The target was PA14_14150, a UPF0213 family protein from Pseudomonas aeruginosa.

Target sequence: MSEATAATAAIGKCWSVYLVRAENGALYCGISDDPLRRFDTHCSGKGARFFHSSPARALVYVEACASKGDALRRERAIKALSKRAKERLLVGVPVLREVGEPAI

Starting sequence of the 75-residue minibinder: PLQLASRLNRLLPRDADFRRLADLAGEGPLNDAEFDAYVARLVGPDASARDRNAAREQLRLWIRVYNEKRRKRRY

This is the structural model for those sequences.
Amino acid sequence: MSEATAATAAIGKCWSVYLVRAENGALYCGISDDPLRRFDTHCSGKGARFFHSSPARALVYVEACASKGDALRRERAIKALSKRAKERLLVGVPVLREVGEPAI
Amino acid sequence: PLQLASRLNRLLPRDADFRRLADLAGEGPLNDAEFDAYVARLVGPDASARDRNAAREQLRLWIRVYNEKRRKRRY
């Protein structure tokens, strides 16, 4: 594995902010550098405590950010939105993954 | 103002050129030139490297999503 390849991968690393729909209809907001994998972790019960009383059901939003710092700022902004404003982000966007959908 | 990635979330699933690109990616290694040309059309010639990189990652995500769902529909 070359140094150039490793450096390129590090430079291209991209953090995303994402939303997960819980069974009770609530939206969970988090950041990850692999939101599809993180969603699967939430569904397995090994993720956020948020899902202990209402299981994760669908990954409904992903927004790639230029850096982790940008993702953290965007996460704070999204968490500050009303439920209605969060729902507006989802308009016209198909669900990215549902519980029970294997990666293969 | 809306983020570029948020606008791509609505655009890509409806774009015929995206579907063509994603179909090719599902059949074998994607040609870097075709991928980069599509990214350039999405962000324009004046986009920062920062915005271009974010758009690249958003596009990769949607290609994964599209092809995972297409494989499931075969059942």

The site comprised the target's Y61–A64 strand, its V91–V95 loop and the following strand residues L96 and R97, bordered by helices and a C-terminal loop. The binder faced it mainly with helices 1 and 4. All structures and binding effects described here were computed, and none was measured. Each candidate was built from the running best and compared with it. Residues are the binder's unless assigned to the target.

## Candidate 1: R10H/V65M

R10H/V65M was predicted to bind worse than the start. In helix 1, H10 gained a hydrogen bond to the backbone of target V91, while M65 in helix 4 kept valine's contacts with target L36 and L96. The binder shifted, however, and L61 lost both of those partners, possibly crowded by the longer methionine.

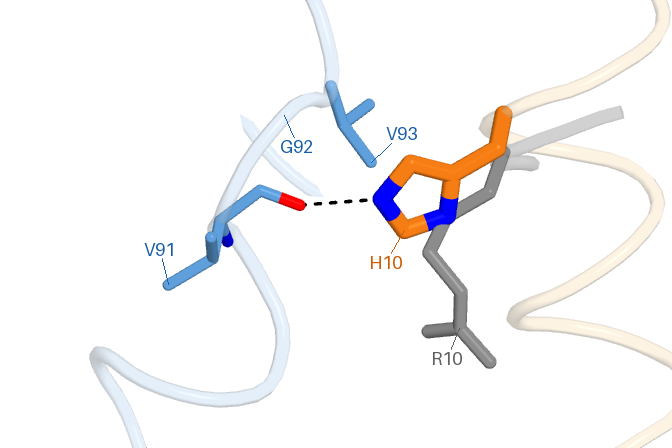
R10H is shown beside target V91, G92 and V93, with the old side chain gray, the new one orange and target residues blue. Throughout, dashed lines are the polar contacts of just the one model drawn; the description keeps to bonds found in a majority of the models.

## Candidate 2: E57L/K69R

E57L/K69R, both in helix 4, was predicted to be neutral. L57 added packing against target A10, and R69 added a hydrogen bond to the target's L96 backbone and a salt bridge to its E101. In the shifted pose, R50 lost its salt bridge to target D70, perhaps offsetting these additions.

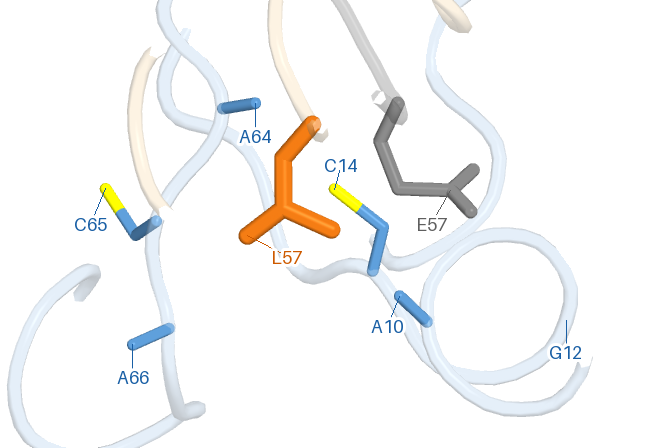
E57L is shown with target A10, C14 and A64–A66.

## Candidate 3: Q3S/R14E

Q3S/R14E came out level in the prediction. Loop residue S3 hydrogen-bonded to target E63, against which glutamine had only rested, while E14 in helix 1 gave up arginine's bond to the backbone of target G92. The changes may have cancelled, or each mattered little.

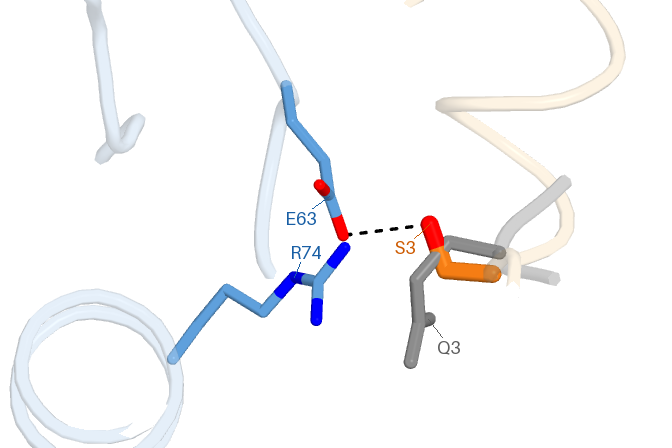
Q3S is shown near target E63 and R74.

## Candidate 4: R10L/W62Y

R10L/W62Y brought a large predicted loss. Position 10 remained at the fringe of the interface. In helix 4, W62 had spanned target V93, P94 and L96, whereas tyrosine reached only the last. The smaller ring's poorer coverage of this nonpolar patch is a likely cause, although R50 also lost its salt bridge.

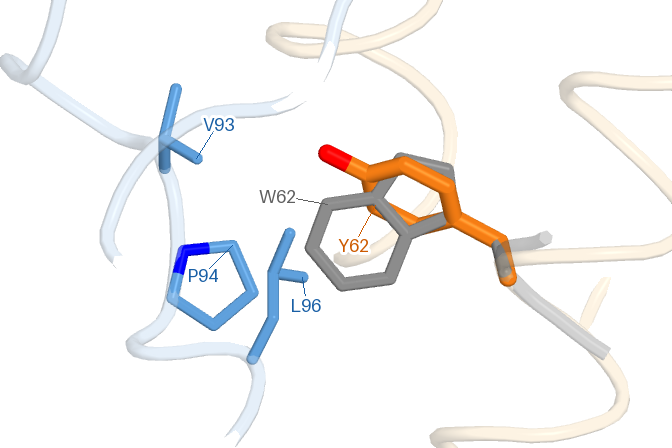
W62Y is shown against target V93, P94 and L96.

## Candidate 5: Q3D/R14H

Q3D/R14H left predicted binding about the same. D3 lost contact with target E63, as might be expected of two acids, while histidine preserved the hydrogen bond to the backbone of target G92.

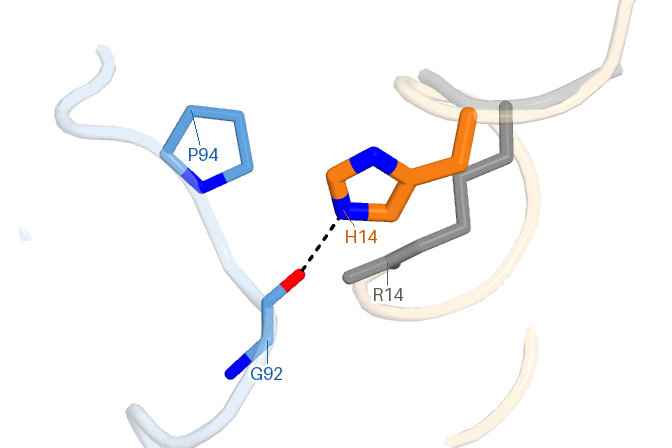
R14H is shown beside target G92 and P94.

## Candidate 6: Q58M/L61V

The helix 4 pair Q58M/L61V was predicted to be neutral. Methionine replaced glutamine's hydrogen bonds to the backbone of target V62 and A64 with packing along that strand. The shorter V61 kept target V62 but no longer reached target L36 or L96. New contacts, including a bond from K72 to the backbone of target P102, may have compensated.

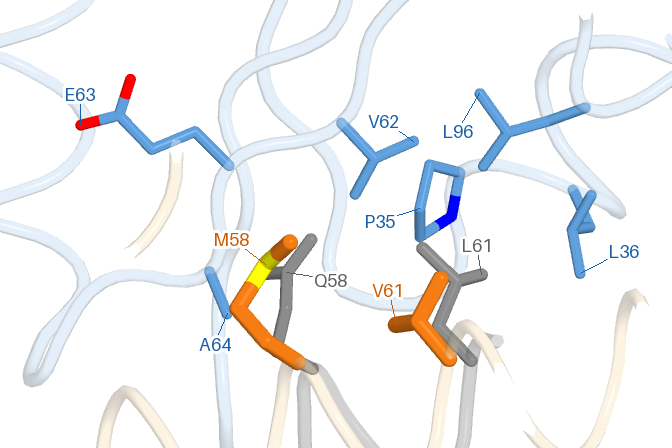
Q58M/L61V is shown with target L36, V62–A64 and L96.

## Candidate 7: Q58L/E68F

Q58L/E68F gave a probable predicted loss. Leucine's side chain could not hydrogen-bond to the target strand, and F68 in helix 4 traded a salt bridge with target R97 for packing against target E101, P102 and I104. The nonpolar contacts apparently fell short of replacing the polar ones.

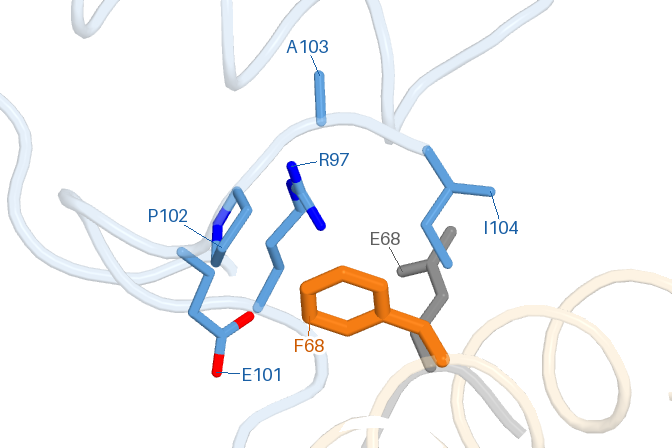
E68F is shown with target R97 and E101–I104.

## Candidate 8: S6A/Q58H

S6A/Q58H came out behind in the prediction. S6 in helix 1 had only grazed the target, and H58 retained glutamine's backbone bonds. Yet the binder moved, separating L61, W62 and E68 from target L96, V93 and R97, respectively. Fitting a rigid ring against the strand may have displaced helix 4.

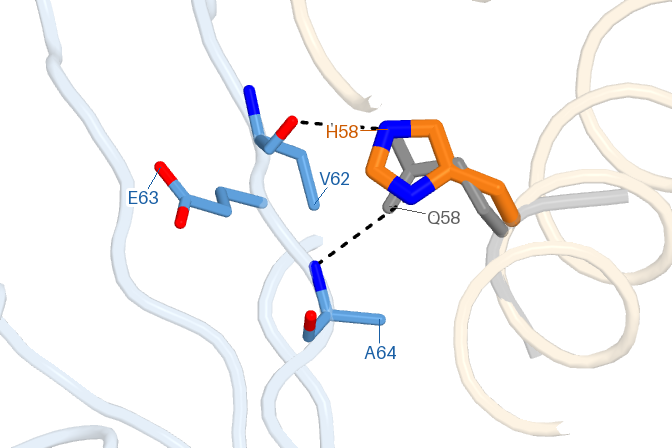
Q58H is shown along target V62, E63 and A64.

## Candidate 9: R14S/K69M

R14S/K69M was predicted to be strongly deleterious. R14 and K69 had donated hydrogen bonds to the backbone of target G92 and V95; serine is much shorter than arginine, and methionine has no side-chain donor. The complex could not be modelled reliably, so no new contacts explain the result.

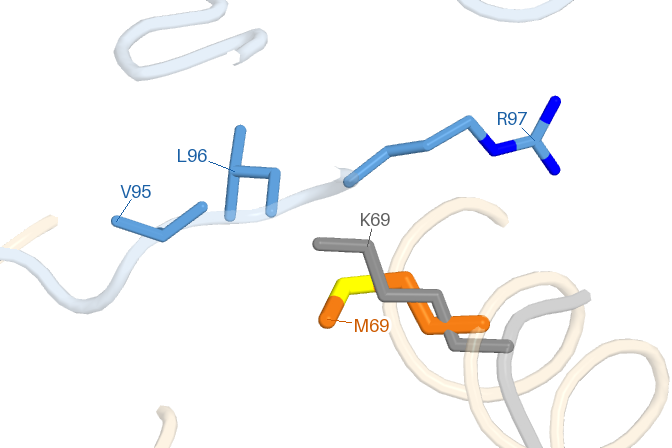
K69M is shown near target V95–R97, with the old binder overlaid on the new pose.

## Candidate 10: K69R/K72R

K69R/K72R made no clear difference to predicted binding, and the start remained the running best. R69 formed a salt bridge with target E101. Farther along helix 4, R72 bonded to the backbone of target E101 and P102, a stretch lysine had scarcely reached. Packing lost by R50, Q58 and L61 may have balanced this.

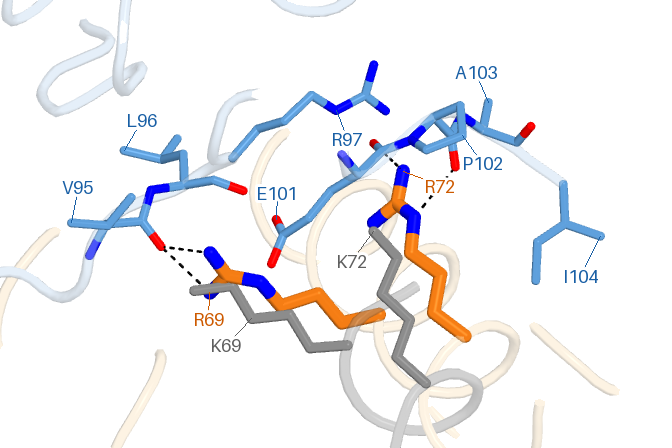
K69R/K72R is shown with target V95–R97 and E101–I104.

## Candidate 11: A5I/R50W

A5I/R50W was predicted to bind far worse. I5 in helix 1 lay against target E63, as alanine had. W50 in helix 4 kept contact with target A66 but could not pair with target D70, and the pose shifted. Neutral candidates had also lost that salt bridge, so the added bulk may have mattered more.

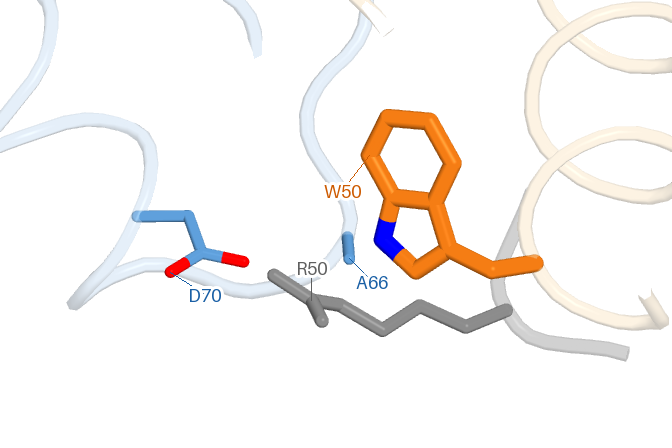
R50W is shown beside target A66 and D70.

## Candidate 12: D32R/K72R

D32R/K72R gave a predicted gain and became the running best. R72 again bonded to the backbone of target E101 and P102, now adding a salt bridge to that glutamate. In helix 3, R32 brushed target E3 and A7, where aspartate had made no stable contact. Since K72R had been neutral alongside K69R, the charge reversal at 32 or the retained K69 may have contributed.

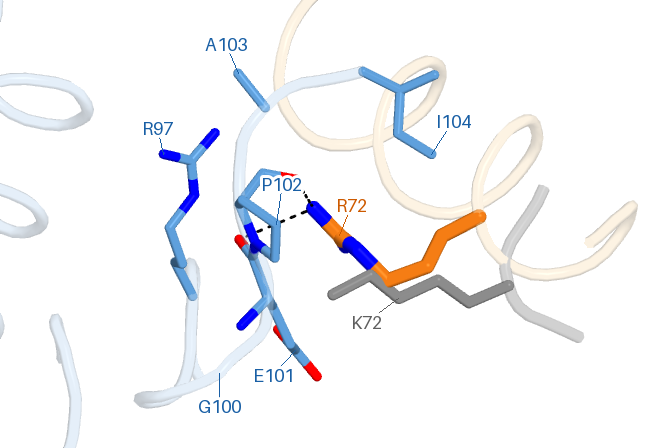
K72R is shown with target R97, E101 and P102.

## Candidate 13: Q3T/P29R

The loop mutations Q3T/P29R came out ahead in the prediction and were carried forward. Q3 had no lasting contact in the running best, whereas threonine, bearing a hydroxyl and a methyl group, both hydrogen-bonded to target E63 and packed against it. R29 only skimmed target A4, though its share cannot be separated.

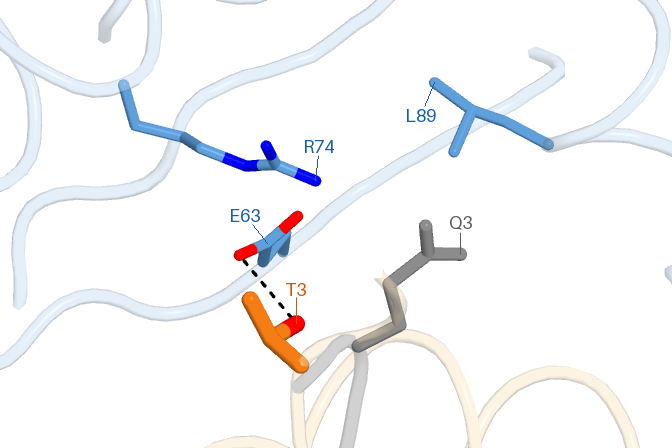
Q3T is shown with target E63, R74 and L89.

## Candidate 14: A54V/E57G

A54V/E57G was predicted to be beneficial and joined the running best. In helix 4, A54 had hardly reached target A64, while the larger valine lay against target C65 and A66. G57 surrendered most of glutamate's contact with target C14. The new nonpolar packing plausibly outweighed that loss and glycine's usual cost in a helix.

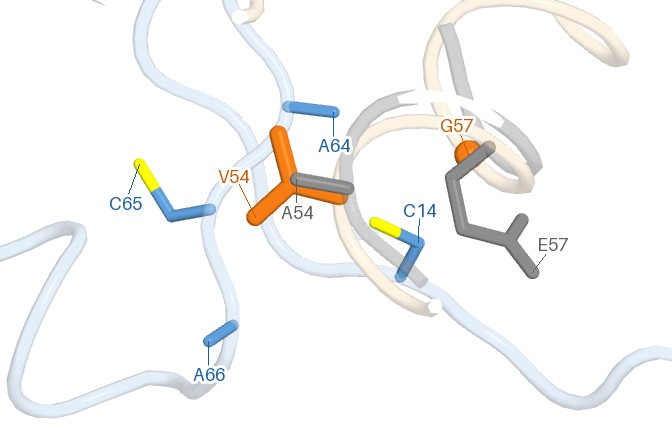
A54V/E57G is shown with target C14 and A64–A66.

## Candidate 15: N9Q/R14Q

A large predicted loss followed from N9Q/R14Q. In helix 1, Q9 kept the bond to the backbone of target V62 and added contact with target Y61, while Q14 let go of target G92. W62 also parted from target V93. Because losing the R14 bond had been tolerated earlier, the extra length at position 9 is the likelier cause.

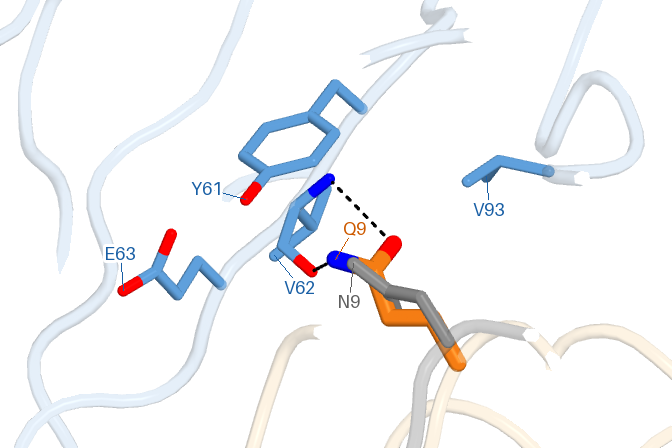
N9Q is shown with target Y61–E63 and V93.

## Candidate 16: R10L/E68D

R10L/E68D was predicted to be neutral and was not kept. R10 had by now formed bonds to the backbone of target R88 and V91, which leucine exchanged for packing against target G92. The shorter D68 still paired with target R97. This tolerance of R10L pointed further to W62Y as the liability in candidate 4.

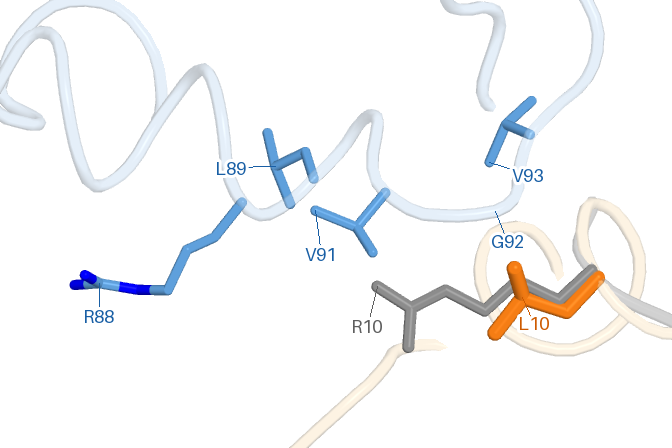
R10L is shown near target R88, L89 and V91–V93.

## Candidate 17: S6A/N53K

S6A/N53K produced a slight predicted gain and became the running best. Position 6 stayed marginal. In helix 4, N53 had made no stable contact, but the longer lysine lay against target A66 and bonded to its backbone, which may explain the small advance.

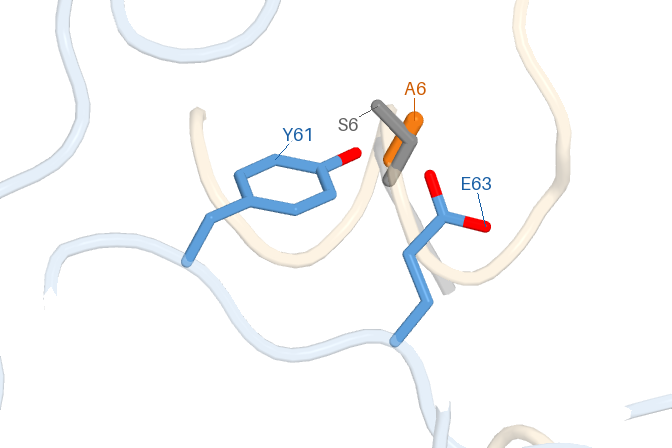
S6A is shown beside target Y61 and E63.

## Candidate 18: R14E/L61M

With R14E/L61M, predicted binding was essentially unchanged, and the running best stood. E14 lost contact with target G92, while the flexible M61 kept target V62 and L96 and extended to target P35 and L36. Broader packing may have offset the missing hydrogen bond.

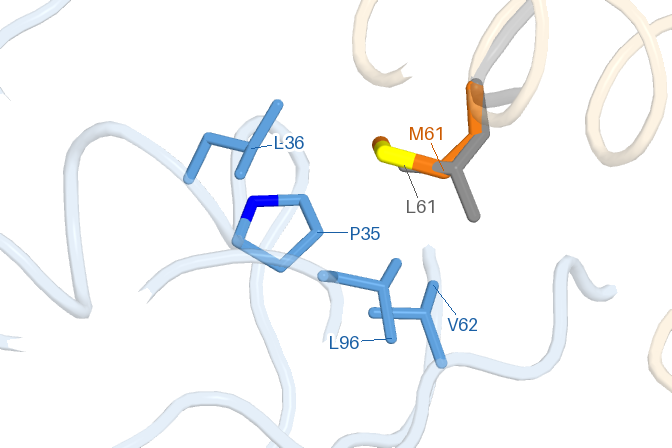
L61M is shown among target P35, L36, V62 and L96.

## Candidate 19: G57A/Q58E

G57A/Q58E tied with the running best in the prediction and was not retained. Alanine's methyl group restored packing against target C14. E58 kept the bond to the backbone of target A64 but lost that to target V62, consistent with a carboxylate lacking glutamine's donor group.

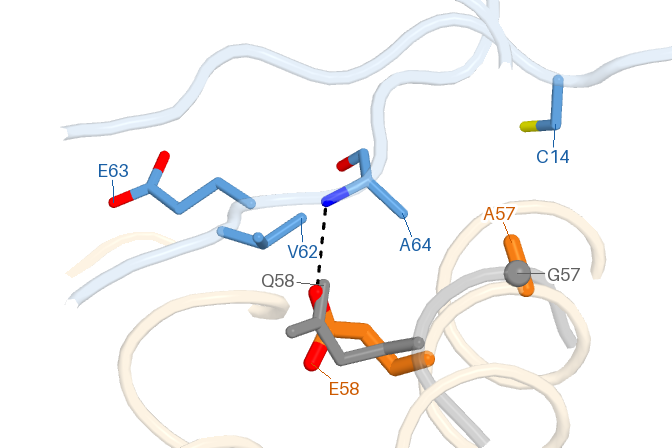
G57A/Q58E is shown with target C14 and V62–A64.

## The overall best

Candidate 17 ranked highest and was predicted to bind far better than the start, with a confidently modelled interface. It carried Q3T/S6A/P29R/D32R/N53K/A54V/E57G/K72R.

Final sequence: PLTLAARLNRLLPRDADFRRLADLAGEGRLNRAEFDAYVARLVGPDASARDRKVARGQLRLWIRVYNEKRRRRRY

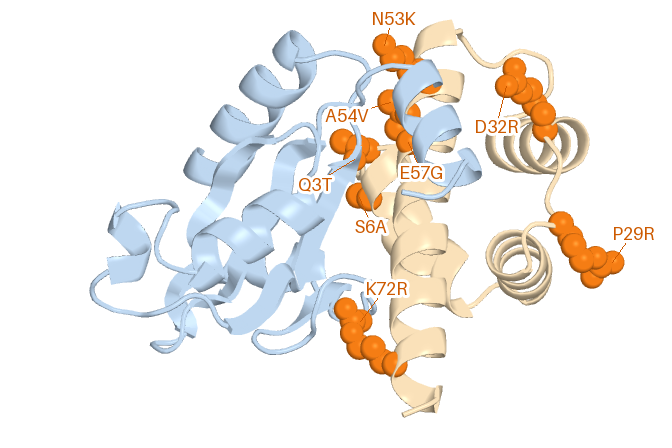
The final complex is shown with the target pale blue, the binder pale orange and the mutated side chains as orange spheres.

The predictions favored a nonpolar center on helix 4: tryptophan at 62 across target V93, P94 and L96, flanked by leucine or methionine at 61 and valine at 65. Around it, they favored side chains that hydrogen-bond to the target's backbone, namely N9 and Q58 at the strand and lysine or arginine at 69, together with an acid at 68 facing target R97. Positions 10 and 14 appeared more permissive, and 58 tolerated methionine or glutamate.

At the rim, the favored designs placed threonine at 3 against target E63, valine at 54 and lysine at 53 by target A66, and arginine at 72 along target E101 and P102. Mutations came in pairs, so individual roles remain inferences. With that caution, the predictions argued against a smaller ring at 62, longer side chains at 9 or 65, histidine or probably leucine at 58, added bulk at 5 and 50 together, and removal of the donor at 69.